# Nanobody substitutions against Penicillium defective in cullin neddylation protein

The target is defective in cullin neddylation protein from Penicillium, possibly a single domain of it. Its site consists of helices and adjoining loops. All structures and effects described here come from computational prediction, not measurement.

Target: MQAHAKLLRERIPQDPSLFRRVYRYAFPLSRMQGQRNLQFEIAAEQWRLFFTTDHGGVAWNTATTPWLDWWIEFLEERGKKPVNKDLWEQVEVFMRKSLEDEEMGWWSPDGAWPGALDDFVAWVQAKRGKESEMEVE

Starting nanobody: QVKLQESGGGLVQPGGSLRLSCASSVPLSSFIFMGWYRQAPGKQRELVAGILYFGITIYADSVKGRFTISRDDAKNTVFLQMNSLTTEDTAVYYCNALAATPDGLDSYWGQGTQVTVSS

Folding the sequences together gives this model.
């Protein structure tokens, strides 16, 4: 029944704790049997579902920053490496903090983030620096 | 009280088809995940196919292109259409559902249905 599926699609994005449990459960479900890590292409498909509203996720792209698009672009440039459990879990934490403060005042190099996310912060800062230079009159 | 009841198993020749059903005592919208697992003799139970709450299907590599998971919300039933069966598909097939609760995730299992592929 579409109404029952719609209720879950409405509930999960409104409850951060429930979203996180479902998000974290998706990692073991999505791994190929016998592998510890998630292939990049599978992770990207899942991130596009979890981090948009089209199917009951939470929008990570904002009017100011296309966070999801940039995260995927960054990982493609980095060589599409397999995604381990810690990175999978920490991307959702990073997403929450980035939505709270898009200038990333909450991040520091000592914050114990996975290295891919530290590199992403540097990548975002470089990308914003280029955009600011292009906008100067 | 969540109850899951599988049906549709049986004996089939290689190349044949079967359709498994899993009837739920509660609406399917109660679950964040529903899926089919199988266990062959001497092996560990493995995920065969699943549906997440937002409609995405997941398949084991060994069954992609041959098996299709689907659901009928009006009948509270999840199906597994199994085509092009081989002897390697012989197993007990279990229905699984995962419900979100305030304190975690509750897992429910059916009793299993035997699928036997043999000449």

Numbering is sequential along each chain. Every substitution is in the nanobody, and each variant is compared with the parent sequence, the best design so far.

## F to R at position 54, T to S at position 101

When this pair is introduced, the predicted complex is weaker, with no reliable pose. In the parent sequence, CDR2 residue F54 lies against target L49, F50 and H55, while the backbone of CDR3 residue T101 hydrogen-bonds to target R21. Charged arginine may suit that largely hydrophobic patch poorly. Neither substitution is kept.

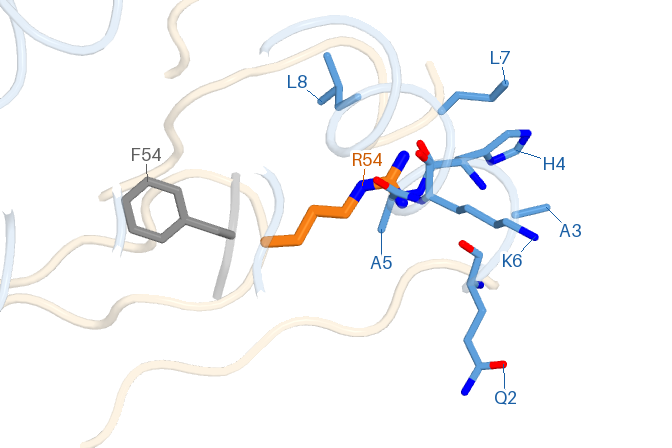
F to R at position 54, overlaid on the parent pose near target Q2 to L8 (old side chain gray, new orange, target blue). Throughout, dashed lines are the polar contacts of just the one model drawn; the text follows the consensus of the predictions, so the two can differ.

## I to L at position 56, P to E at position 102

This pair probably improves binding in the model. In CDR2, L56 keeps isoleucine's contact with target L49 and adds Q46, perhaps because leucine branches farther from the backbone. Position 102 only grazes target R21, before and after. Both are carried forward.

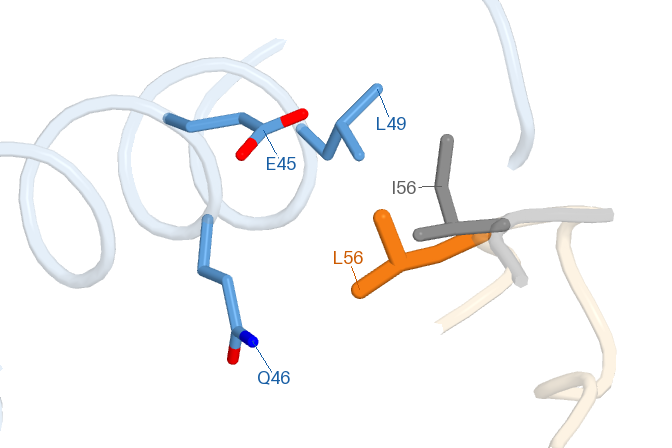
I to L at position 56, with target E45, Q46 and L49.

## L to F at position 52, F to H at position 54

These substitutions make predicted binding much stronger. Where leucine skimmed target L29, the larger F52 rests against A26 and L29. H54 preserves the ring contacts and trades a backbone hydrogen bond to target R9 for a bond to Q46, suggesting that a polar ring suits this spot. Both are kept.

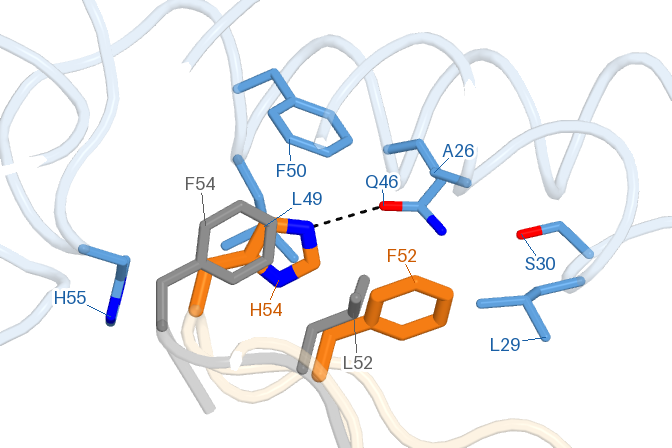
L to F at position 52 and F to H at position 54, with target A26, L29, Q46 and neighbors.

## F to Y at position 52, Y to F at position 53

When these are introduced, the predicted complex is much weaker and its pose uncertain. Position 52 gains a hydroxyl that may fit badly beside target A26 and L29. Position 53, previously against target R9, I12, V22 and F50, loses one, its likely link to the target G56 backbone. Both are discarded.

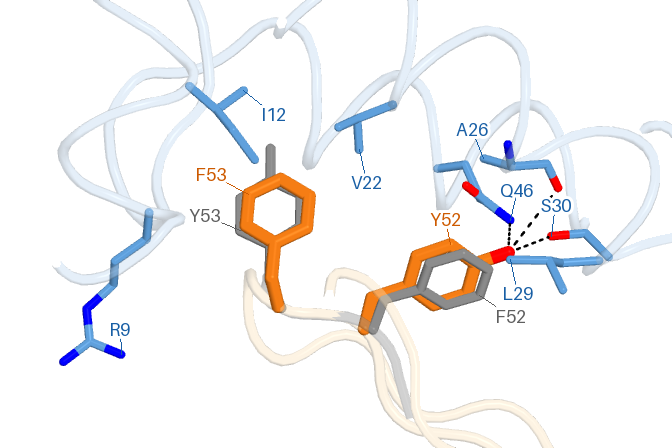
F to Y at position 52 and Y to F at position 53, with target I12, V22, A26 and L29.

## S to L at position 29, A to V at position 100

This pair probably improves modelled binding. In CDR1, serine only brushed the target; leucine contacts L7 and R9 and forms a backbone-to-backbone hydrogen bond with L8, plausibly anchoring the loop. V100, like alanine, meets target L18. Both join the parent sequence.

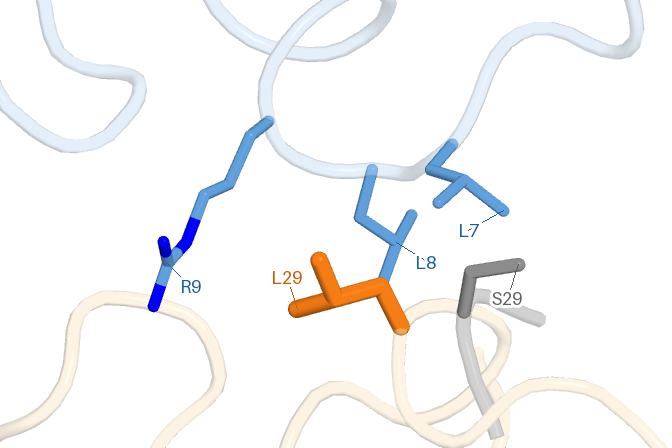
S to L at position 29, with target L7, L8 and R9.

## L to I at position 29, L to V at position 105

These substitutions make predicted binding much weaker. I29 touches target A5 and L7 but loses R9 and the L8 hydrogen bond, possibly because it branches next to the backbone. V105 still meets target Y25. Neither is kept.

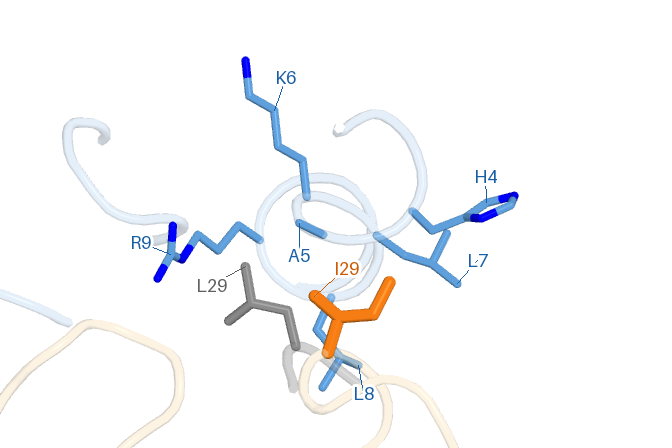
L to I at position 29, with target H4 to R9.

## F to W at position 52, Y to F at position 53, D to A at position 103

When all three are introduced, the predicted complex is much weaker. W52 retains target A26 and L29, but F53 loses V22, F50 and G56, perhaps displaced by its bulky neighbor. A103 gives up faint contacts with target R21 and Y25. The parent sequence stands.

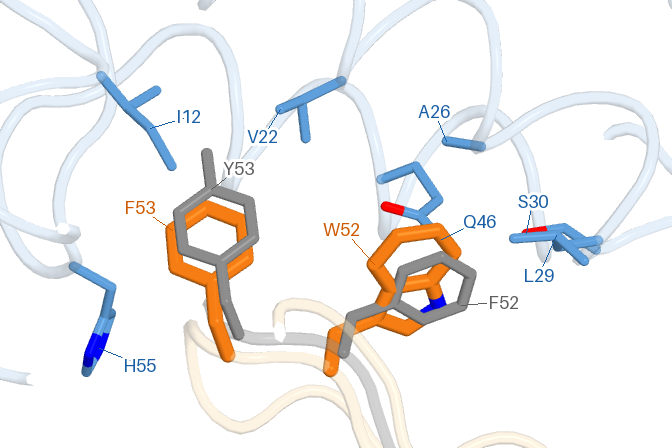
F to W at position 52 and Y to F at position 53, with target I12, V22, A26 and L29.

## Y to Q at position 53, E to D at position 102, G to S at position 104

This combination probably impairs modelled binding greatly, leaving no dependable pose. Glutamine may cover target I12, V22 and F50 less well than a ring. The other two positions lay near target R21. None is kept.

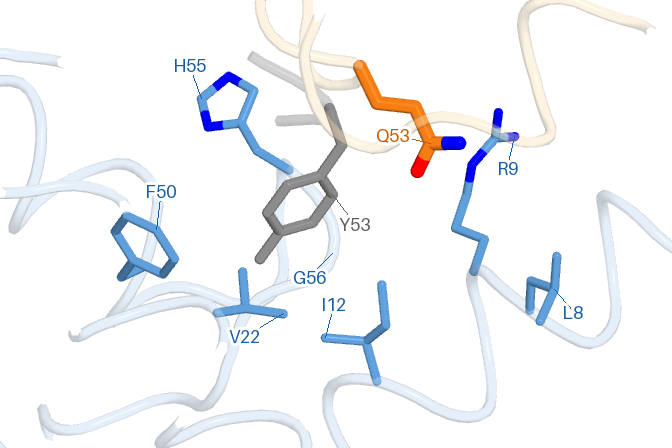
Y to Q at position 53, with target I12, V22 and F50.

## L to I at position 29, F to N at position 33, H to F at position 54

These substitutions make predicted binding much weaker, and placement uncertain. Asparagine replaces a hydrophobic CDR1 contact with target L29, F54 cannot reproduce histidine's bond to target Q46, and I29 may again disturb its loop. All are discarded.

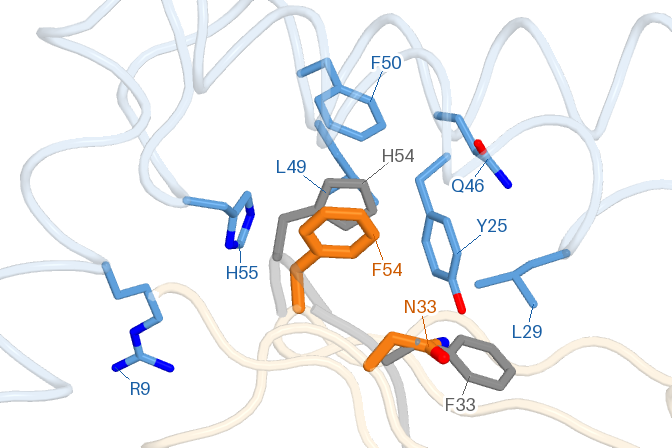
F to N at position 33 and H to F at position 54, with target L29, Q46 and L49.

## F to I at position 31, H to M at position 54, D to Y at position 103

When these are introduced, the predicted complex is much weaker and the pose shifts. M54 keeps target F50 and H55 but loses Q46 and L49, suggesting that a flexible chain replaces histidine poorly. Position 31 still grazes target L8, and Y103 makes no lasting contact. None is kept.

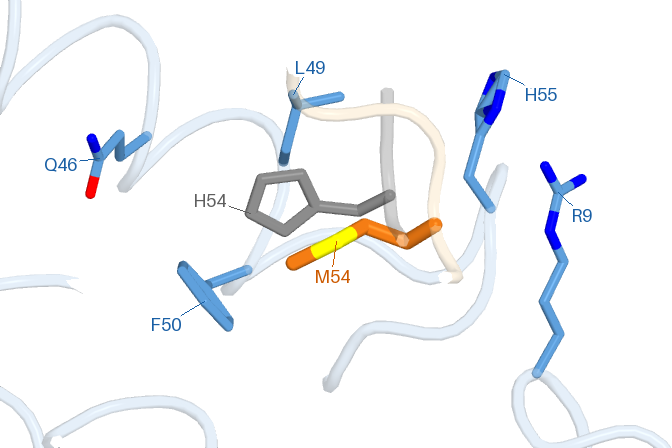
H to M at position 54, with target Q46, L49, F50 and H55.

## L to I at position 56, T to D at position 101

This pair probably impairs modelled binding greatly. I56 still meets target E45, Q46 and L49, and D101 retains the backbone bond to target R21. These contacts leave the decline unexplained, although elsewhere binder Y53 loses target F50. Both are discarded.

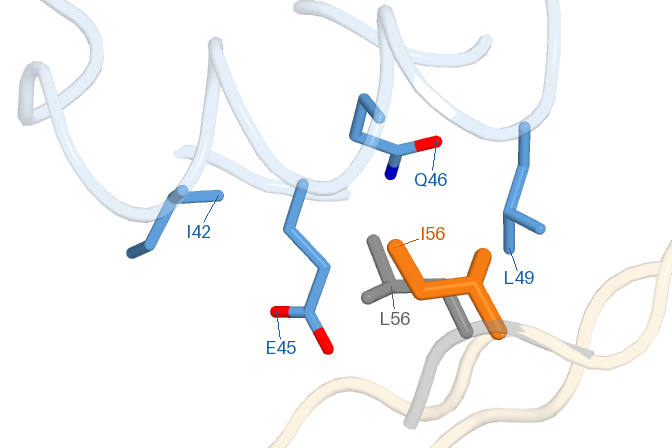
L to I at position 56, with target I42, E45, Q46 and L49.

## L to Q at position 29, G to Y at position 55, V to W at position 100

These substitutions make predicted binding much weaker, without a trustworthy pose. Glutamine puts a polar group beside target L7, while large rings at CDR2 position 55 and CDR3 position 100 may crowd target R9 and L18, respectively. The parent sequence stands.

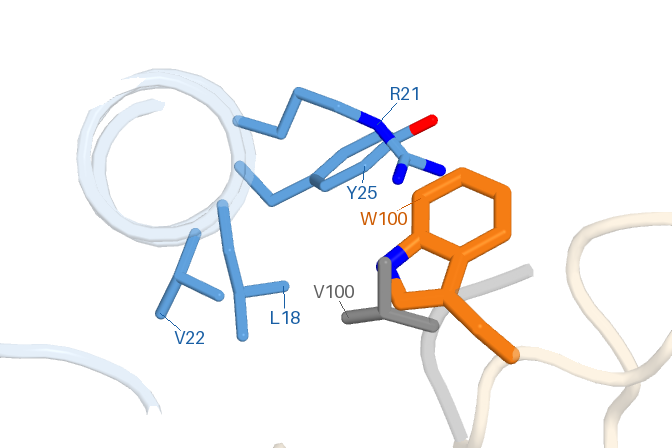
V to W at position 100, overlaid on the parent pose with target L18, R21, V22 and Y25.

## F to R at position 52, L to V at position 98, G to I at position 104

When these are introduced, the predicted complex is much weaker. R52 loses target A26 and hydrogen-bonds to S30 and Q46, possibly competing with binder H54, whose Q46 bond disappears. In CDR3, V98 moves from target L29 to Y25, and I104 remains peripheral. None is kept.

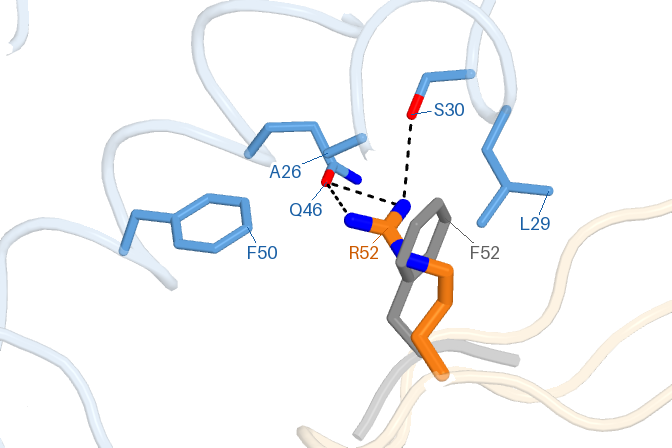
F to R at position 52, with target A26, L29, S30 and Q46.

## L to Y at position 29, L to I at position 56

This pair probably impairs modelled binding greatly. Y29 meets target H4 and A5 instead of L7 and R9, and the L8 hydrogen bond is lost; the ring may be too large for leucine's place. I56 keeps the same partners. Both are discarded.

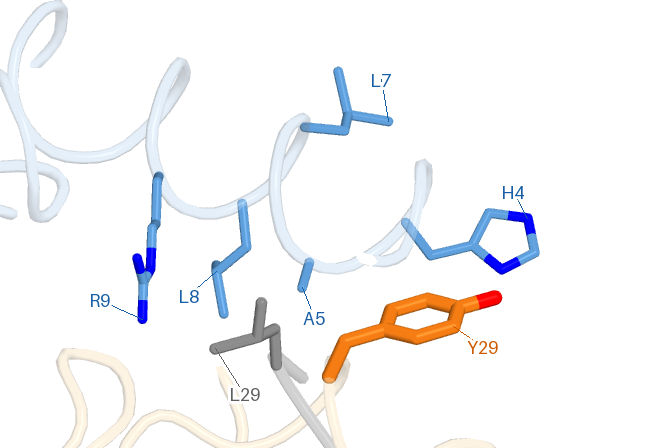
L to Y at position 29, with target H4, A5 and L7 to R9.

## Y to L at position 53, G to T at position 104

These substitutions make predicted binding much weaker, with no settled pose. Leucine is hydrophobic but may be too short to span target I12, V22 and F50. Threonine may restrict CDR3 near target R21 and Y25. Neither is kept.

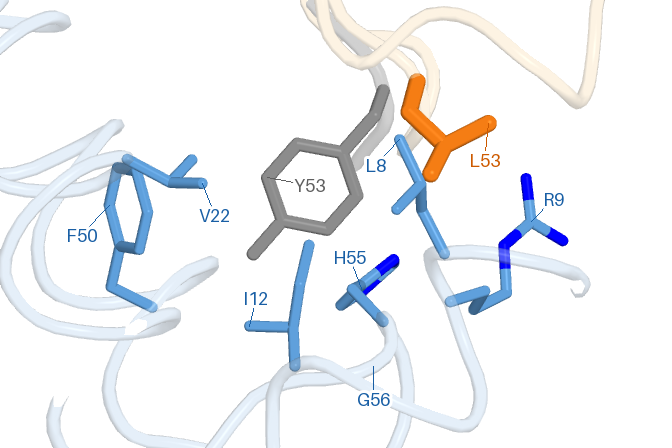
Y to L at position 53, with target I12, V22 and F50.

## I to L at position 32, Y to F at position 53, I to L at position 58

When these are introduced, the predicted complex is tighter. In CDR1, L32 keeps target Y25 and exchanges L8 and V22 for L29. F53 loses the bond to target G56 but holds I12, V22 and F50 and adds L8. The hydroxyl thus appears dispensable here, and the earlier declines with F53 may reflect the accompanying substitutions. Position 58 still skims target L29 and S30. All are carried forward.

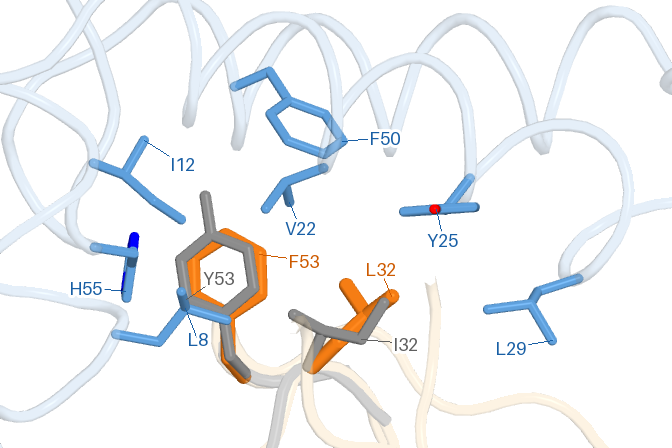
I to L at position 32 and Y to F at position 53, with target L8, V22, Y25 and L29.

## L to I at position 28, F to M at position 33, L to N at position 98

This combination probably improves modelled binding. M33 and N98 both retain target L29, and position 28 still makes no stable contact. The gain may be indirect: binder F52 and L58 now meet target S30, and H54 adds a backbone bond to target H55, although two contacts with R9 disappear. All are kept.

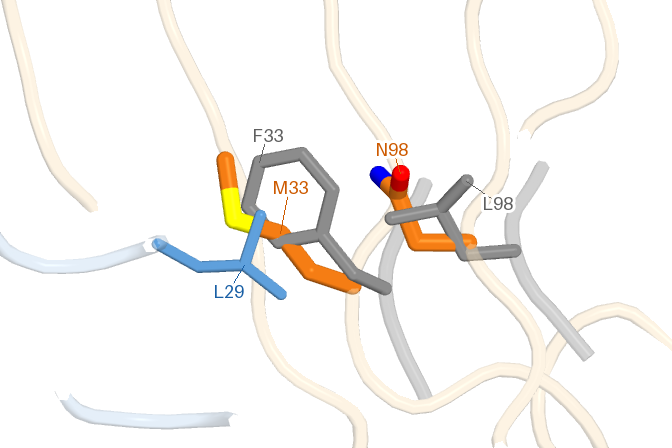
F to M at position 33 and L to N at position 98, with target L29.

## What the predictions favor

The last variant is the best overall, with a confidently modelled interface and predicted binding much stronger than at the start.

Final nanobody: QVKLQESGGGLVQPGGSLRLSCASSVPILSFLMMGWYRQAPGKQRELVAGIFFHGLTLYADSVKGRFTISRDDAKNTVFLQMNSLTTEDTAVYYCNANAVTEDGLDSYWGQGTQVTVSS

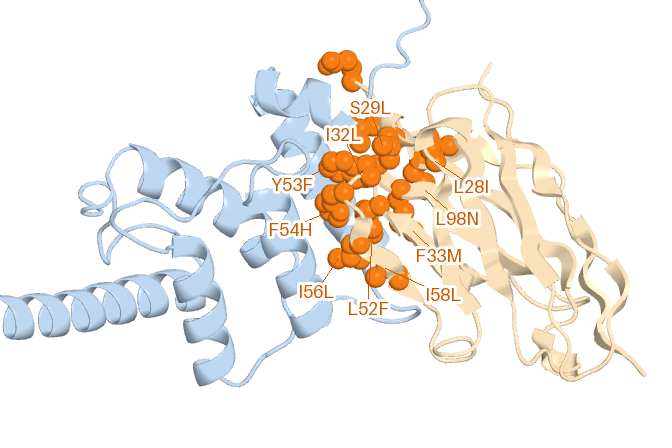
The final complex, with target pale blue, nanobody pale orange and substituted side chains as orange spheres.

Because substitutions always came together, individual preferences are inferences. The predictions favor a CDR2 core: phenylalanine at 52 against target A26 and L29, an aromatic ring at 53 across I12, V22 and F50, histidine at 54 bonding to Q46, and leucine at 56 beside L49. Leucine at 29 supports backbone pairing with target L8. Binder L32, M33, V100 and L105 add hydrophobic cover around target V22, Y25 and L29, while position 98 tolerates asparagine.

The predictions argue against larger or more polar residues at 52, losing the ring at 53, replacing histidine at 54, isoleucine at 56, and isoleucine, glutamine or tyrosine at 29.